Nanobody design against a DUF503 domain-containing protein

The target was a DUF503 domain-containing protein from Candidatus Hakubella thermalkaliphila, possibly a single domain of it. The site lay along a strand near its C-terminus, with a helix on one side and loops on the other. All structures and binding outcomes here were computed from modelled interfaces, and none was measured.

Target sequence: MVAVVADVEILLPYSKSLKDKRMIIKSLIDRIGNKGCASISEVDYKDVLQRSRLGIACVSPDSSSANQSIQRIKNKILSKDDVVLLKFEVNFFSL

The starting binder was a 113-residue nanobody (VHH): EVQLVESGGGVVQPGGSLRLSCVASRIIVSDSQMAWYRQTPGNQRDWLATILPTGKIFYADSVKGRFTVSRDNAKNTVYLQMNSLRPEDTALYYCRDFINSYWGQGTLVTVSS

The two are predicted to dock like this:
Amino acid sequence: MVAVVADVEILLPYSKSLKDKRMIIKSLIDRIGNKGCASISEVDYKDVLQRSRLGIACVSPDSSSANQSIQRIKNKILSKDDVVLLKFEVNFFSL
Amino acid sequence: EVQLVESGGGVVQPGGSLRLSCVASRIIVSDSQMAWYRQTPGNQRDWLATILPTGKIFYADSVKGRFTVSRDNAKNTVYLQMNSLRPEDTALYYCRDFINSYWGQGTLVTVSS
Repeated sequence: MVAVVADVEILLPYSKSLKDKRMIIKSLIDRIGNKGCASISEVDYKDVLQRSRLGIACVSPDSSSANQSIQRIKNKILSKDDVVLLKFEVNFFSL
Repeated sequence: EVQLVESGGGVVQPGGSLRLSCVASRIIVSDSQMAWYRQTPGNQRDWLATILPTGKIFYADSVKGRFTVSRDNAKNTVYLQMNSLRPEDTALYYCRDFINSYWGQGTLVTVSS
């Protein structure tokens, strides 16, 4: 089995309050985490209105499935119009 | 295979200007999220600016007001105009396409007296 971890940084250019940021992050997590294939946590910038760093993790049967899952997640972030992707760094772990 | 080629780097005095180019092949820059980064030795790449397919542009606070991004869709090229250069702007500058996760080779900018 393979685990994949993405270190993700995003800009939230239209966020005007911590409440706005929380709603945007929740909407993004709901979009990504649908079907239960990913765990997502904000790991930095919690007090910054227009930045966030997310840790995203998935477990898959093999490297091909893990890569497909993390690429699908990247594309969901790229398609969200209130979020700008700044960093998407991926590491694979054989377990 | 996507290729990104940065150029326009060189040696310049403090307060000077440079214009960097990023010529893309096998992608259309106007359909991609394109971004500029820089890297100093021993550090991670720092995000500088992003241009979206819509033409919206975002800048890091450290370069806002001094650097300007533009693109020429006919030449499939993204530019970084750097003004009021400082010694701390000395770095290897990269462009990136986020859809395909490609980096260029970088172009070196040296700002020294």

Residues are numbered sequentially along each chain, without an antibody numbering scheme. At the start, binder Q33 and Y37 hydrogen-bonded to the backbone of target L85 and L86, respectively. Binder W47, T50 and F58 covered a hydrophobic patch made of target L11, P13, V84 and L86, while CDR3 reached target K74 and the strand through E89. Each trial was built on the best design so far, called the baseline.

Trial 1 set F98Y, in CDR3, against the baseline, and the predicted advantage went to the baseline. Binder F98 had rested on target L85, L86 and K87, with its backbone hydrogen-bonded to target K74. The tyrosine lay against target L78, L85 and L86 and hydrogen-bonded to the backbone of the latter two. It gave up target K74 and K87, however, and binder R96 lost its salt bridge to target E89. The new hydrogen bonds apparently did not repay the rearrangement and the cost of burying a hydroxyl.

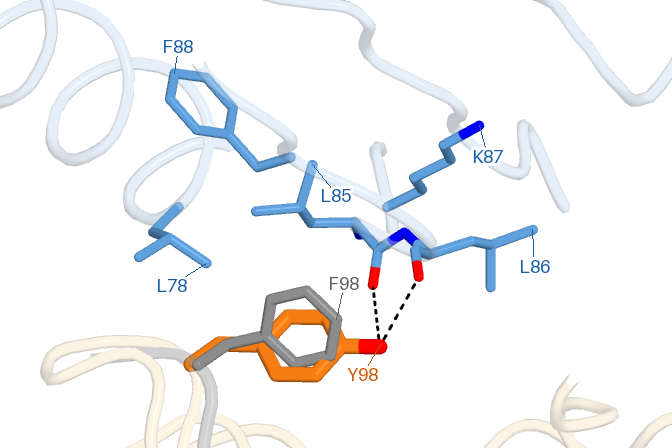
F98Y beside target L78 and L85 through F88, with the old side chain in gray, the new one in orange and target residues in blue. The close-ups each come from a single predicted structure, whose polar contacts are dashed; the text goes by what most predictions agree on, which may be fewer bonds.

Trial 2 modified the binder through F98Y and S101T, both in CDR3, and its predicted affinity fell sharply. Binder S101 had hydrogen-bonded to target K74, as had the F98 backbone, but the variant could not be placed reliably on the target. Since F98Y alone had cost less, the branched threonine probably added to the damage, at least alongside the tyrosine.

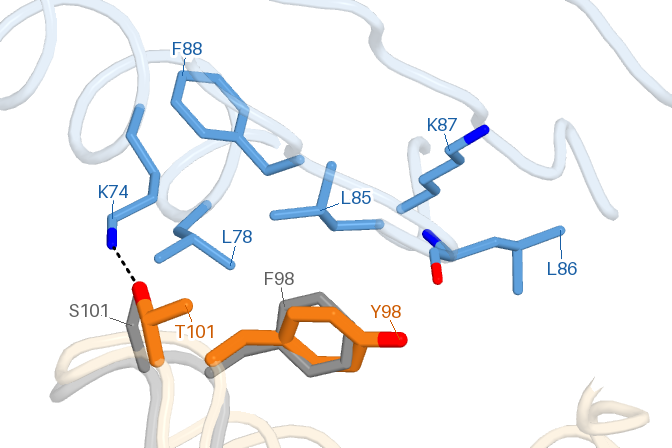
F98Y and S101T with target K74, L78 and L85 through F88.

Trial 3 tested Q33S in CDR1 with F58S in CDR2, and the pair came out far behind the baseline in the prediction. No dependable binding arrangement emerged. Serine was probably too short to reach the target L85 backbone as Q33 had, and too small and polar to cover target L11, P13 and V84 as F58 had. The two effects could not be separated.

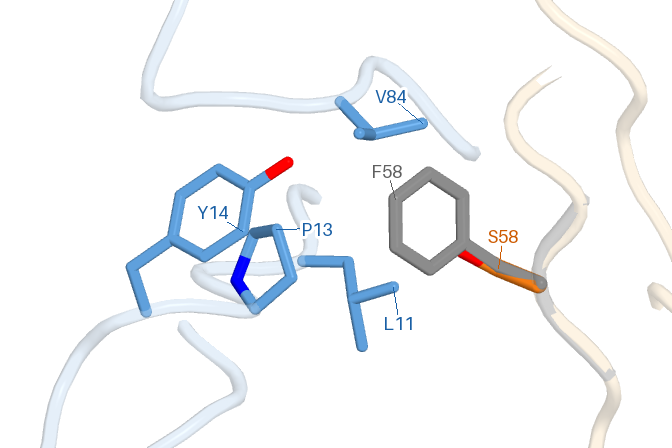
F58S near target L11, P13, Y14 and V84, with the variant laid onto the earlier design's pose.

In trial 4, once L52S and F58Y were in CDR2, predicted affinity was lower. Binder L52 had only grazed target V84, and the serine made no lasting contact. The tyrosine met target L11, P13 and V84 just as the phenylalanine had. A hydroxyl beside that hydrophobic patch or the loss of the leucine's bulk could have been responsible, but the contacts did not settle it.

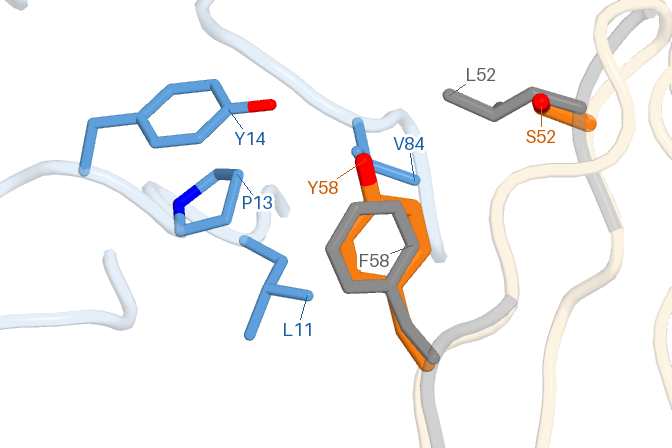
F58Y and L52S with target L11, P13, Y14 and V84.

Trial 5 assessed R96Y, at the base of CDR3, and the variant was predicted to bind more strongly than the baseline. Binder R96 had formed a salt bridge with target E89, whereas the tyrosine had no consistent partner on the target, so the contacts did not explain the gain. Exposed salt bridges often contribute little because water competes for both charges, and the ring may have supported the loop better. R96Y was carried forward into the baseline.

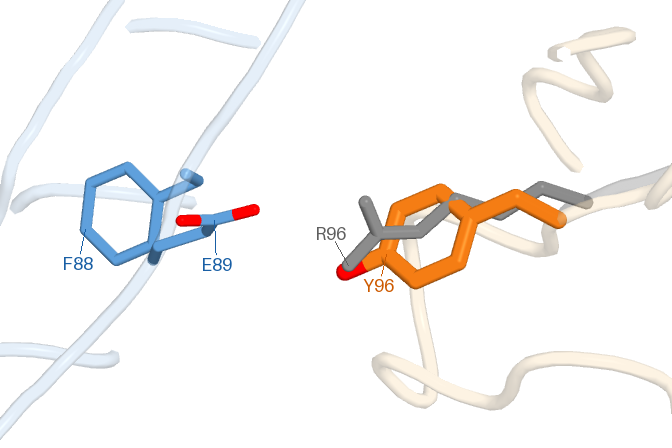
R96Y near target F88 and E89.

Trial 6 swapped in F58P, and the nanobody ended up a weaker predicted binder. The proline kept target P13 and V84 but lost L11. The binder shifted on the target, bringing its W47 against target L11 and V84 and its Q33 against target L78. These new contacts seemed to make up only partly for the missing phenyl ring.

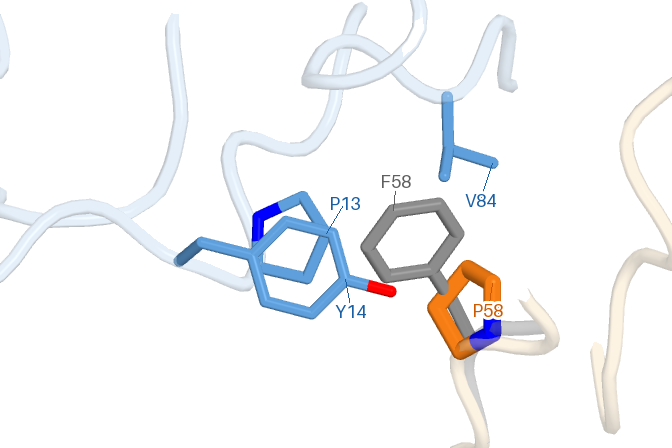
F58P with target P13, Y14 and V84, with the old binder laid onto the new pose.

Trial 7 compared Y96D plus F98Y with the baseline, and the baseline held a large predicted advantage. The variant had no trustworthy placement, leaving no evidence that the contacts of binder F98 with target K74, L85 and L86 survived. F98Y had been unfavorable before, and an aspartate at binder position 96 may also have been repelled by target E89, the former partner of the arginine.

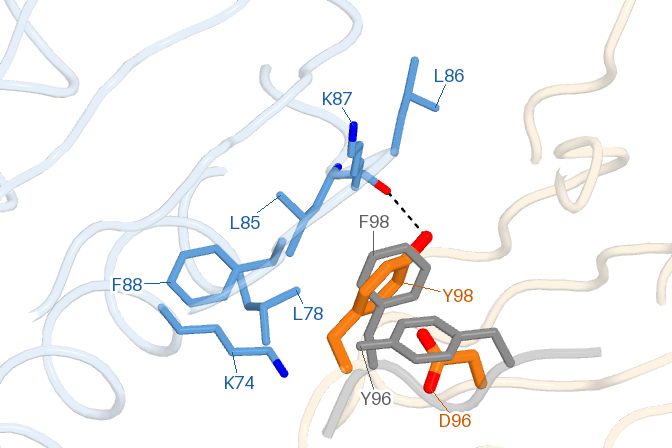
F98Y and Y96D with target K74, L78 and L85 through F88.

Trial 8 changed the binder through Q33M alone, and its modelled affinity dropped steeply. The complex could no longer be modelled with confidence. Methionine is about as long as glutamine but lacks the amide that had hydrogen-bonded to the target L85 backbone. Together with trial 3, this suggested that the position needed both reach and a polar tip.

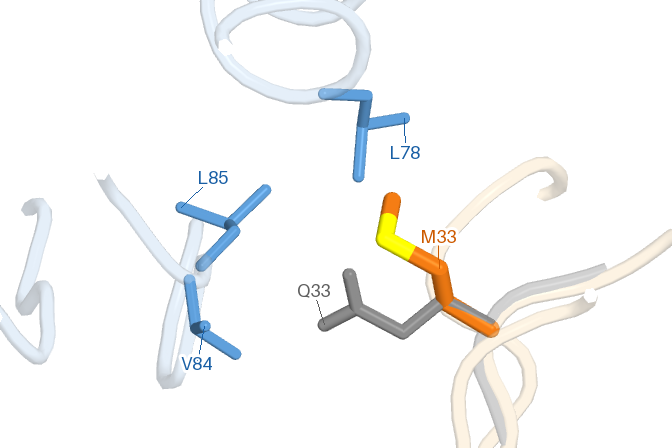
Q33M near target L78, V84 and L85, with the variant laid onto the earlier design's pose.

Trial 9 tested F98W, which was predicted to come out ahead of the baseline. In that baseline, binder F98 touched target L85 and L86 and made its backbone hydrogen bond to target K74. The tryptophan did not show that bond here, but spread across target K74, L78, L85, L86, K87 and F88. Its broad indole probably filled the space between helix and strand better than either phenylalanine or tyrosine. F98W joined R96Y in the baseline.

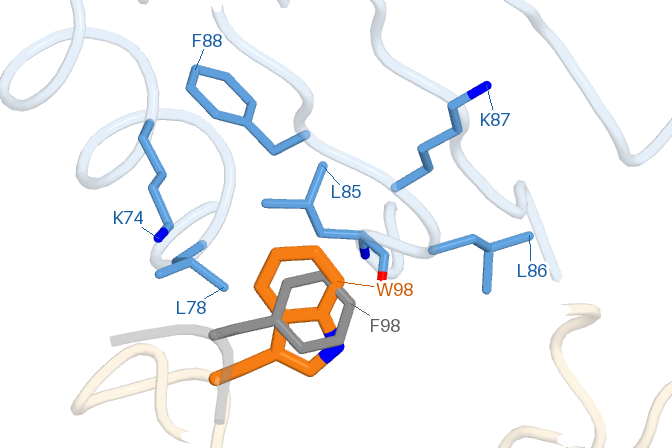
F98W with target K74, L78 and L85 through F88.

In trial 10, with F58L in the sequence, computed affinity was much lower. The leucine reached target L11, P13 and V84, the same residues as the phenylalanine, so a change of partners could not account for the drop. A flat ring may have fitted this patch more closely, particularly against target P13, since prolines stack well on aromatic faces.

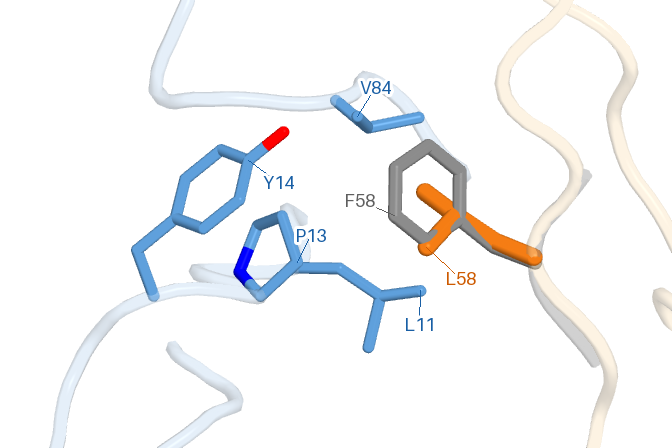
F58L with target L11, P13, Y14 and V84.

Trial 11 examined T50S in CDR2 together with W98L, and the variant was expected to bind less strongly than the baseline. Binder T50 had leaned on target V84, while the serine merely brushed target L86. The leucine kept target L85 and K87 and made a backbone hydrogen bond to K74, but lost L78, L86 and F88. The binder moved, its Y96 and W103 hydrogen-bonding to target E89 and its I99 backbone to target K74. The added polar contacts apparently did not replace the lost nonpolar surface, though neither swap could be blamed alone.

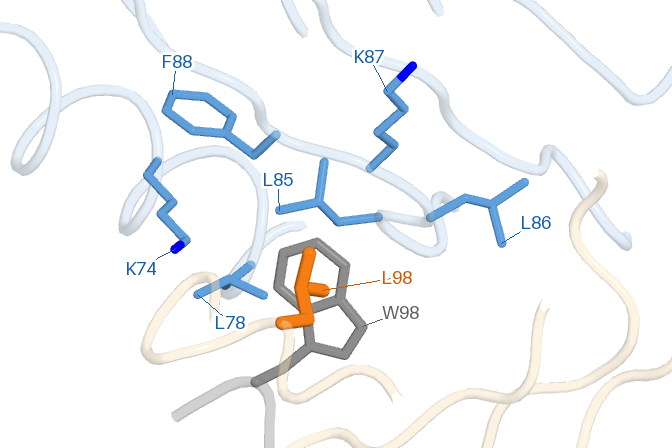
W98L with target K74, L78 and L85 through F88.

Trial 12 swapped in F58M, leaving a much weaker binder by prediction. Like leucine, methionine still touched target L11, P13 and V84, so the contacts again gave no explanation. A second hydrophobic chain doing so poorly suggested that shape and rigidity mattered here as well as hydrophobicity.

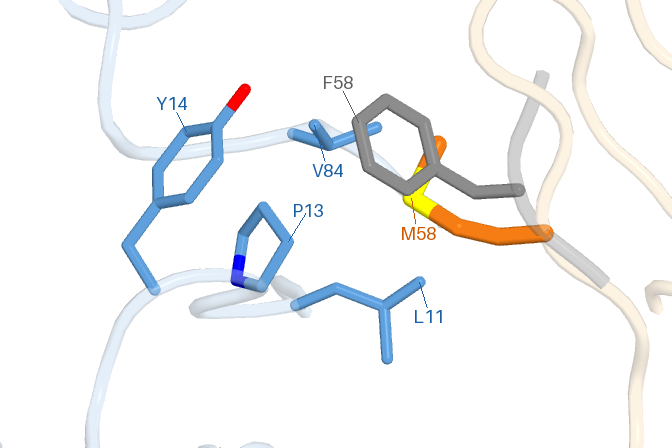
F58M with target L11, P13, Y14 and V84.

Trial 13 set S101W against the baseline, and the predicted edge went to the baseline. The serine's hydrogen bond to target K74 gave way to a ring lying against target Q71, K74 and F88, and binder W98 lost touch with target L78. The extra bulk may have disturbed the neighboring tryptophan while depriving the lysine of a polar partner.

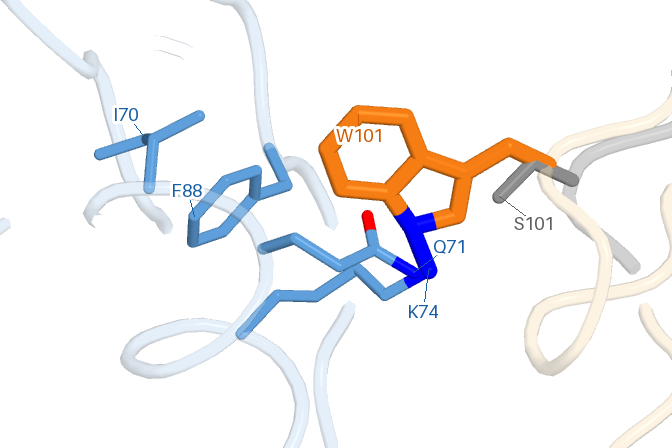
S101W with target I70, Q71, K74 and F88.

Trial 14 altered the binder through F58L and Y96F, and its predicted affinity fell a long way. The leucine held target L11 and V84 but not P13, and F96 lacked even the faint contact of Y96 with target K74. Binder L52 gained target V84 as binder T50 lost it, and binder W98 came away from target K74. F58L alone had already caused a large drop, so little could be concluded about Y96F.

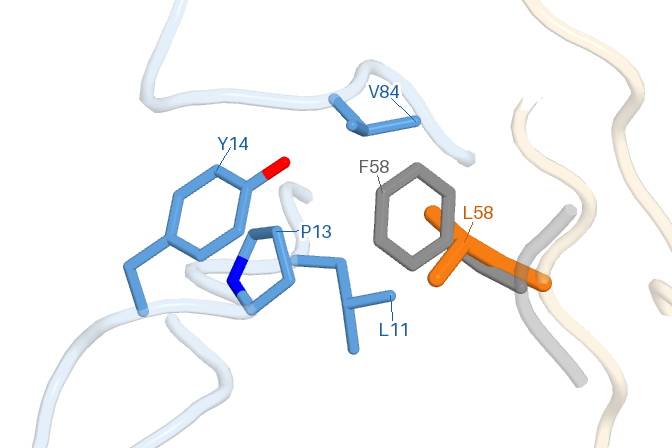
F58L, from the double swap, with target L11, P13, Y14 and V84.

Trial 15 tested S101D, which came out about level with the baseline in the prediction. The hydrogen bond to target K74 became a salt bridge. The stronger attraction was plausibly offset by the cost of stripping water from charged groups. The baseline kept S101.

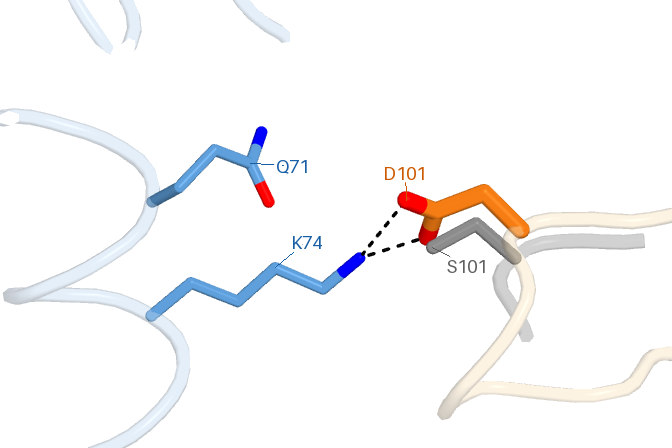
S101D with target Q71 and K74.

In trial 16, once L52K in CDR2 and I99Q in CDR3 were in the sequence, predicted affinity was higher. Neither old side chain had held a stable contact in the baseline. Binder K52 hydrogen-bonded to the backbone of target K80 and V83 and lay along target D81 and V84, while binder Q99 rested on target L78. Elsewhere, binder Q33 gained target L78, binder F58 gained target Y14, and binder K56 formed a salt bridge with target D81. Lysine seemed suited to this acidic loop, with an amine for the backbone carbonyls and a hydrocarbon stem for the valine, but the credit could not be divided between the swaps. Both were kept.

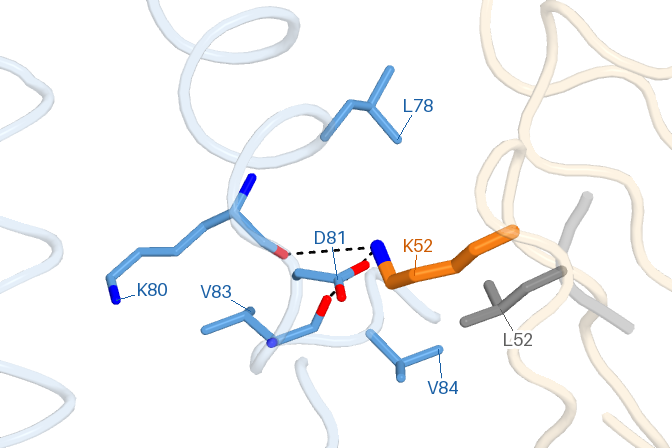
L52K with target L78, K80, D81, V83 and V84.

That variant was the best design overall, carrying L52K, R96Y, F98W and I99Q. It was predicted to bind far better than the start, with a confidently modelled interface.

Final sequence: EVQLVESGGGVVQPGGSLRLSCVASRIIVSDSQMAWYRQTPGNQRDWLATIKPTGKIFYADSVKGRFTVSRDNAKNTVYLQMNSLRPEDTALYYCYDWQNSYWGQGTLVTVSS

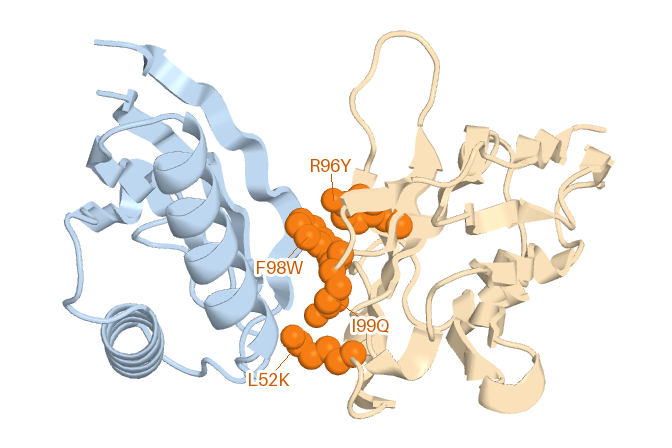
The final complex, with the target in pale blue, the binder in pale orange and the side chains that differ from the start as orange spheres.

For this target, the predictions favored two aromatic anchors on the binder: tryptophan at 98, spanning target L78 and L85 through F88, and phenylalanine at 58, over target P13, Y14 and V84. They favored glutamine at binder 33 for the target L85 backbone, and a small polar residue, serine or aspartate, at binder 101 for target K74. Tyrosine was preferred to arginine at binder 96, despite the lost salt bridge. Binder K52 and Q99 were favored as a pair, engaging the loop around target D81 and the helix at target L78. Binder Y37, Q44, W47, T54 and K56 also contributed contacts but were never varied.

The predictions argued against tyrosine at binder 98, methionine at 33, tryptophan at 101, and leucine, methionine or proline at 58. Overall they favored close aromatic cover of the target's hydrophobic patches and polar partners for its exposed backbone, while an extra hydrogen bond or salt bridge was no guarantee of improvement.